Student: The target is a DUF11 domain-containing protein from Geodermatophilaceae. Its sequence is: MGLFFAGWQLRLLRAQRDREREVEQRGVAVMWRAKDVPTTADADGSSAASYEFTVYNPGKLPVRDVVVSVELPIEVRREHYDSSVDPTTSTLTLDTPVIAGGQHRVWVRRLRMQFDDRDRMRRMQCTVTFADLEGKTYTNLWGRGPRE

The starting design is a helical minibinder of 72 residues: DDYKEELAALDLDSDEGYDKFEQIEGEVFRALLAAIEKGGGFTEASIQLINERAAEFQKVEEAFNERQFYAN

Here is the predicted structure of the unmutated complex.
């Protein structure tokens, strides 16, 4: 009886700890918003807007090897601080080596696109991949579309 | 604490400064994580050190992102 209860209690404690860890890691999320969205096109029919991407770590422990993969529904060109423009792409990659527990990381990207396509950007899909301190990797999706 | 002087010297208004920031961040945290793992793994003290150092880097990162935001 005692050995049976002790074994069951150990399994229960391990399962609870694993579940709590998994809940914390499932809460690591990427979100985005557009800022300074233009209302008129430039002479060439394009426009640029700034996009803010945020990853929040709600757990108590840091996460490491954080990579955000952004799949865009349209082709864009990233504009840099010096006004140089990258080649056309439909993907972005954002990364950081660590996000501390209870903290966040923000990336801002200025993206140039065809003005008439700008409303399609709300369909972008973001995925965050990261590791915990034991080296276990996780992949969390954002962009299931907020309800309403 | 050599990284603190390097961070303070960064040009927040250039791509070169941002590239240097990412380089410093990567080197510091990769070295820190490797040392912790070699020293027997994560403790409450080493986790706290990671958190404190990450907060220092987060302040600099936010300063870069704020300037990119305003420059566009």

Where does it sit?

Tutor: Its second and third helices lie across several target strands and loops. The site includes nonpolar residues such as L61, P62, P97 and V98, a loop bearing H80 and Y81, and the arginines R64 and R105. All structures and binding outcomes here are computer predictions, not measurements.

Student: What happens with the binder swaps A55→I and Q68→I?

Tutor: Predicted binding is improved, so this design becomes the reference, the one that new swaps are made on and compared with. Both positions are in helix 3. I55 rests against target Q103, which alanine hardly reaches. I68 trades glancing contacts with target R78, V108 and R109 for packing against Y81. Added nonpolar contact may help, but this design cannot separate the two swaps.

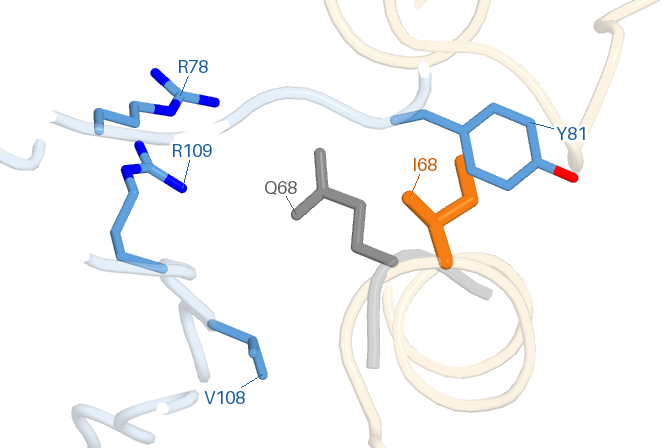
Q68→I near target R78, Y81, V108 and R109, with the old side chain gray, the new one orange and target residues blue. Here and below, any dashes link polar atoms that lie close in one sampled model; only those that persist from model to model count as bonds in the text.

Student: And F42→Y with N72→Q?

Tutor: The pair is predicted to be beneficial, and both loop swaps are kept. Y42 retains the ring contact with target L133 and adds a hydrogen bond to R64. At the binder's end, N72 has no stable partner in the reference, while the longer glutamine reaches target R110. Either could account for the gain.

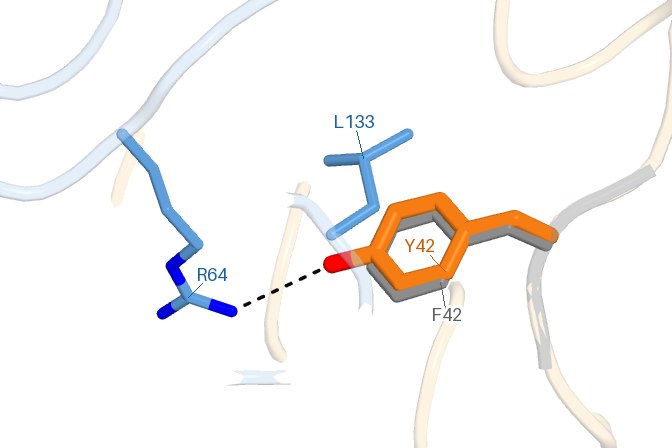
F42→Y beside target R64 and L133.

Student: What about E25→Q in helix 2?

Tutor: Predicted binding is essentially unchanged, and E25 stays. Both side chains hydrogen-bond to target T96 and lie against P97, so those contacts seem not to need a charge.

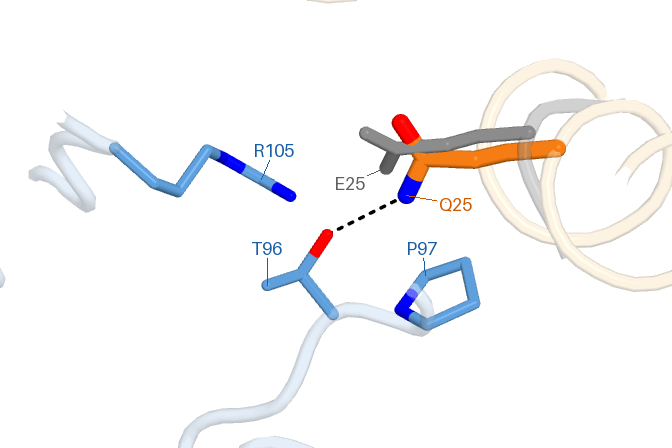
E25→Q with target T96, P97 and R105.

Student: How does E62→K in helix 3 fare?

Tutor: It scores below the reference and is dropped. Either residue only brushes target H104, so the direct contacts do not explain it. Further along, binder F69 loses target K35 and E52, though binder Y70 gains contacts.

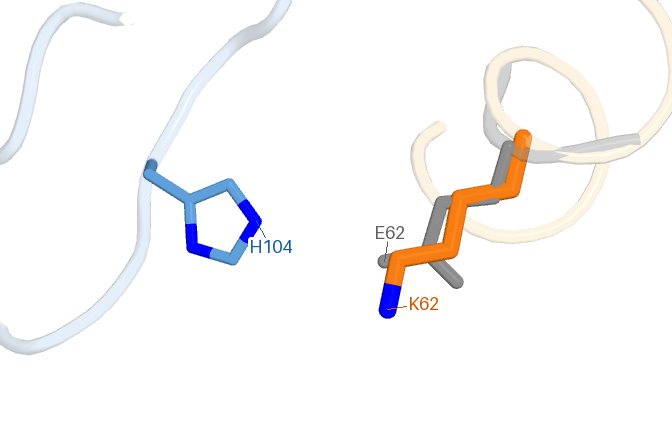
E62→K next to target H104.

Student: What does Q58→A do in the same helix?

Tutor: The predicted effect is positive, and A58 joins the reference. A hydrogen bond to target H104 is lost, and alanine only grazes H104 and R105. However, binder A54 now meets target V98, and binder I55 meets target A100. A small side chain may let its neighbors settle closer.

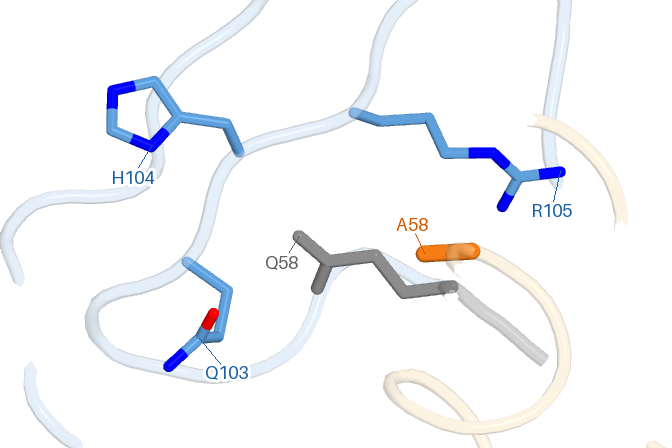
Q58→A among target Q103, H104 and R105.

Student: And F21→V in helix 2?

Tutor: Predicted binding is reduced, so F21 remains. The ring only skims target R105, and valine makes no lasting contact. R105 also switches its salt bridge from binder E25 to E22. Perhaps the ring helps position the groups around it.

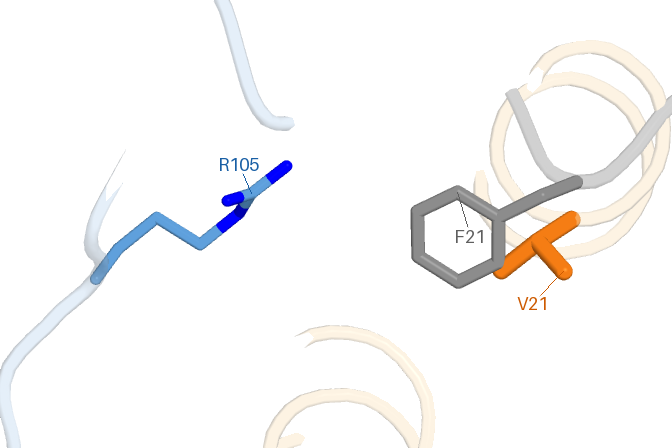
F21→V near target R105.

Student: What comes of E25→K together with F64→Y?

Tutor: The pair is predicted to be deleterious, and neither is kept. In the current reference, E25 forms a salt bridge with target R105. Lysine preserves the T96 and P97 contacts but puts a positive charge beside that arginine. In helix 3, Y64 loses the backbone hydrogen bond that F64 makes to target Y81. The repulsion, the lost bond or both could be responsible.

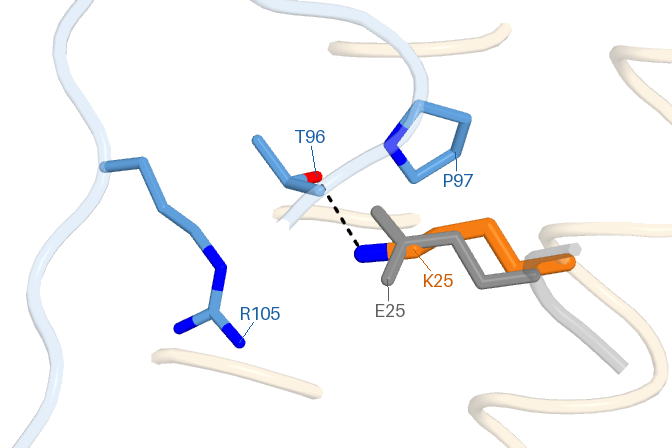
E25→K with target T96, P97 and R105.

Student: How about D15→Y and F21→M, both in helix 2?

Tutor: This design scores far below the reference and is set aside. D15 hydrogen-bonds to target H80 and the backbone of Y81, whereas tyrosine only leans on Y81. M21, like phenylalanine, scarcely meets target R105. The aspartate's bonds may outweigh its closeness to the target's negative D82, though M21 could share the blame.

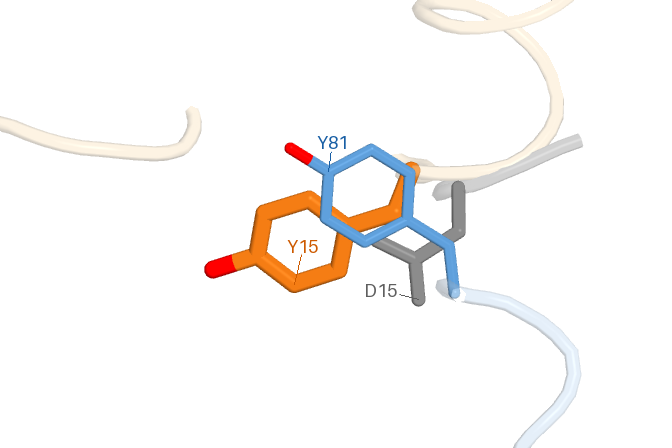
D15→Y beside target Y81, with the old binder laid onto the new pose.

Student: What about I47→L with E61→K in helix 3?

Tutor: The predicted effect is negative, so the reference stands. Leucine keeps target L61 and P62 but loses L133. K61 gives up the salt bridge to target R105 and lies against W107 instead. Both a poorer nonpolar fit and the reversed charge are plausible costs.

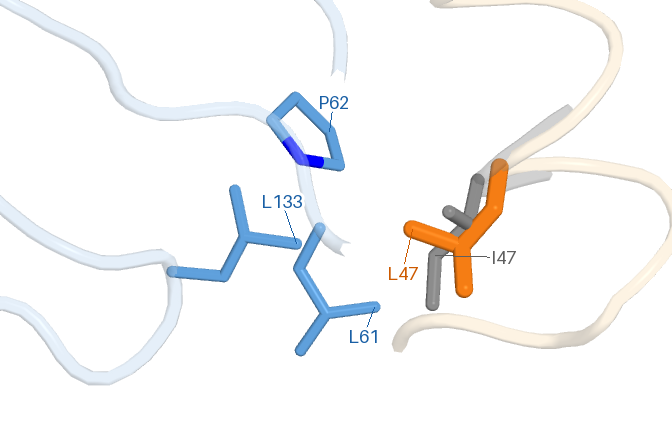
I47→L among target L61, P62 and L133.

Student: What if I55→A restores the starting residue?

Tutor: Predicted binding is greatly reduced, and I55 stays. Isoleucine sits against target A100 and Q103, while alanine keeps only a faint touch on Q103. Binder N51 also loses target K60 and P62. This swap isolates position 55 and suggests that its bulk helps seat this part of the helix.

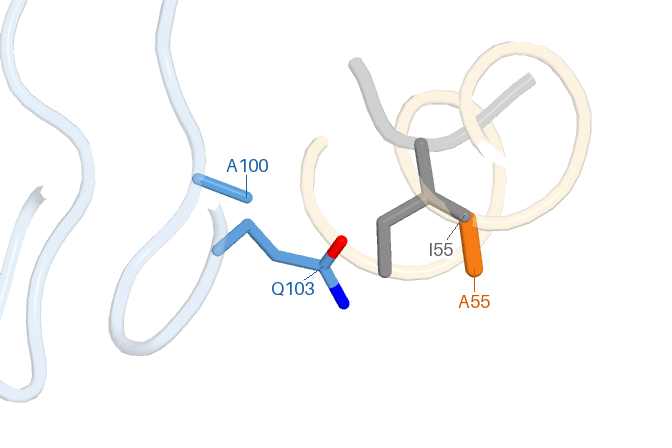
I55→A facing target A100 and Q103.

Student: And A58→I, one helical turn away?

Tutor: It is predicted to be strongly deleterious, so alanine is retained. I58 gains contact with target Q103, but binder N51, A54 and I55 lose P62, V98 and A100, respectively. Alanine outscores both glutamine and isoleucine here, which suggests that larger residues prop the helix away from the target.

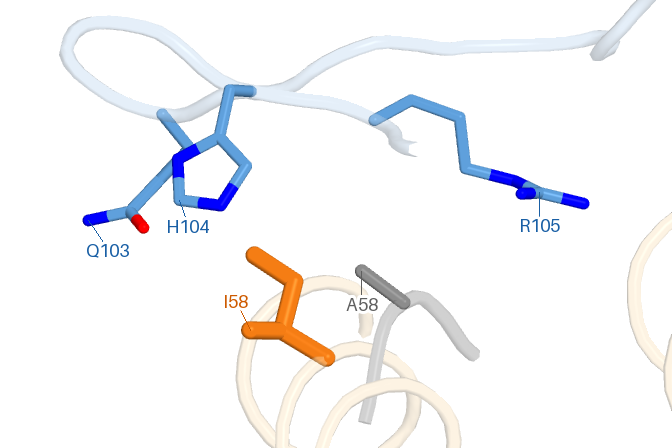
A58→I among target Q103, H104 and R105.

Student: How does F21→Q compare?

Tutor: It scores below the reference and is discarded. Like valine, glutamine loses the ring's light contact with target R105. So faint a contact explains little, and the phenylalanine may instead support the binder's own packing.

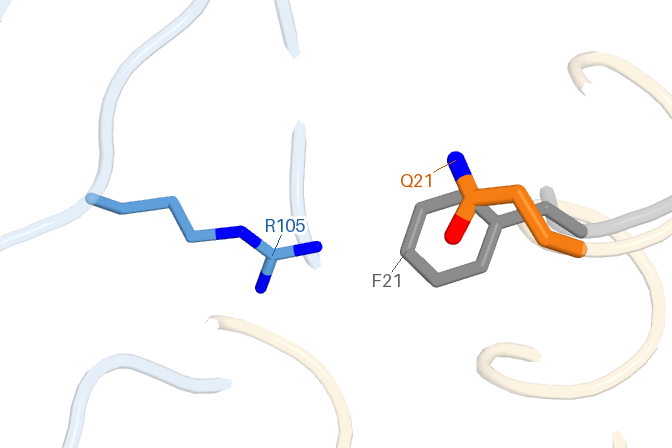
F21→Q near target R105.

Student: What do Y18→E and I68→L give?

Tutor: Predicted binding is reduced, and neither carries forward. In helix 2, Y18's hydrogen bond to target R109 gives way to a salt bridge with R78 and contact with Y81. L68 keeps target Y81 and adds V108. These look like reasonable trades, so the contacts leave the decline unexplained.

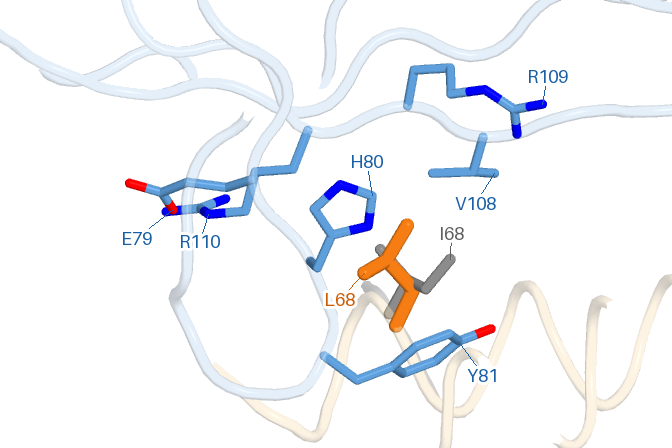
I68→L with target E79, H80, Y81, V108, R109 and R110.

Student: And D13→G, in the loop before helix 2?

Tutor: It scores above the reference and takes its place. Both residues are only marginally in touch with target Y81. Elsewhere, binder E62 gains target V106 and binder I68 gains target H80. Glycine may free the loop to adjust, or removing the charge may help, but no direct contact shows why.

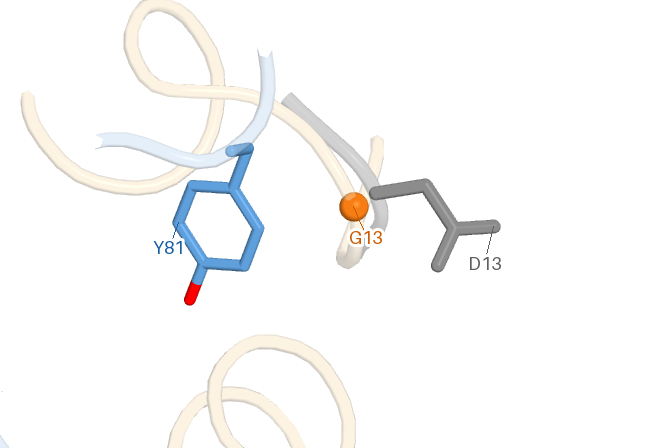
D13→G near target Y81.

Student: What happens with F57→L and E61→D in helix 3?

Tutor: The predicted effect is strongly negative, and both are rejected. L57 loses a slight contact with target R105, while D61 still packs and pairs with that arginine. Binder D15 and Y18 lose their hydrogen bonds to target H80 and R109. The shorter acid or the missing ring may disturb the helices' placement, though the local contacts hardly explain so large a drop.

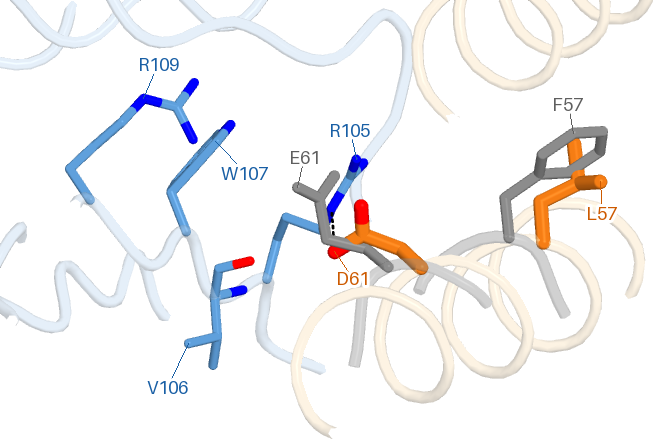
E61→D and F57→L with target R105, V106, W107 and R109.

Student: What about N51→W in that helix?

Tutor: Predicted binding is sharply reduced, so N51 remains. Asparagine fits against target P62 and A100 and hydrogen-bonds to the backbone of G101. Tryptophan keeps only A100, the binder shifts, and its D15 loses target H80. The large ring probably cannot fit where the small amide does.

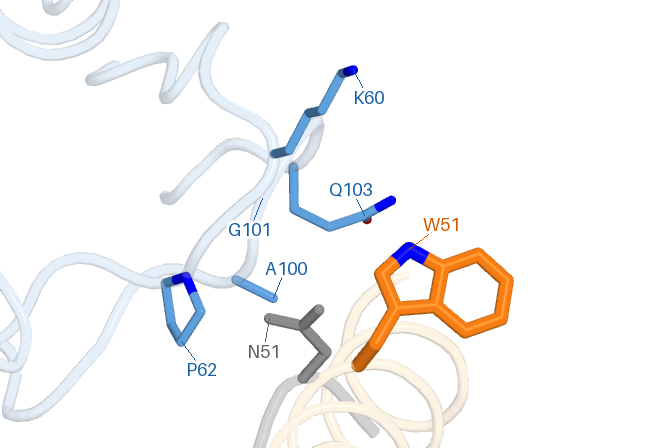
N51→W among target K60, P62, A100, G101 and Q103.

Student: Which design is best overall?

Tutor: The one carrying D13→G, F42→Y, A55→I, Q58→A, Q68→I and N72→Q. It scores far above the start, and its interface is predicted with confidence. Its sequence is: DDYKEELAALDLGSDEGYDKFEQIEGEVFRALLAAIEKGGGYTEASIQLINERAIEFAKVEEAFNERIFYAQ

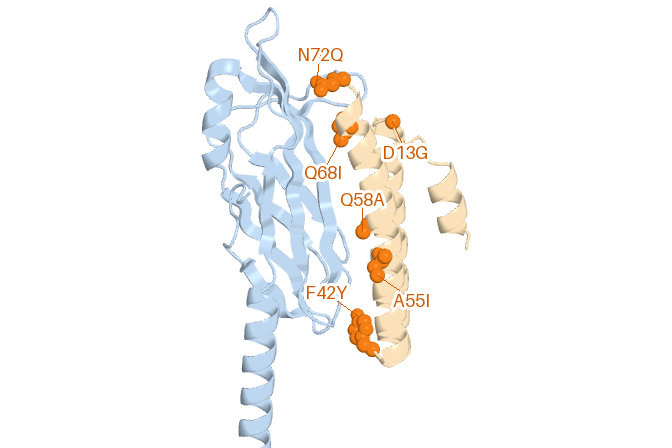
The final complex, with the target pale blue, the binder pale orange and side chains that differ from the start as orange spheres.

Student: What does this target want from a binder?

Tutor: The predictions favor a close fit of helix 3 around target A100 and Q103: a small hydrogen-bonding amide at binder position 51, a bulky nonpolar residue at 55 and a tiny one at 58. Single swaps also support F21, E62 and G13, for less clear reasons.

Paired swaps give weaker support to binder D15 at target H80, I47 at L61 and L133, and glutamate at 61 opposite R105, along with Y42, I68 and Q72. Position 25 accepts glutamate or glutamine beside target T96. Binder F29, E37, N65 and F69 also carry the modelled interface, but no swap tests them.

The predictions disfavor bulk at 51 or 58, shrinking 55 and replacing the ring at 21. They also count against lysine at 62 and, less certainly, at 25 or 61, the positions whose acids pair with target R105.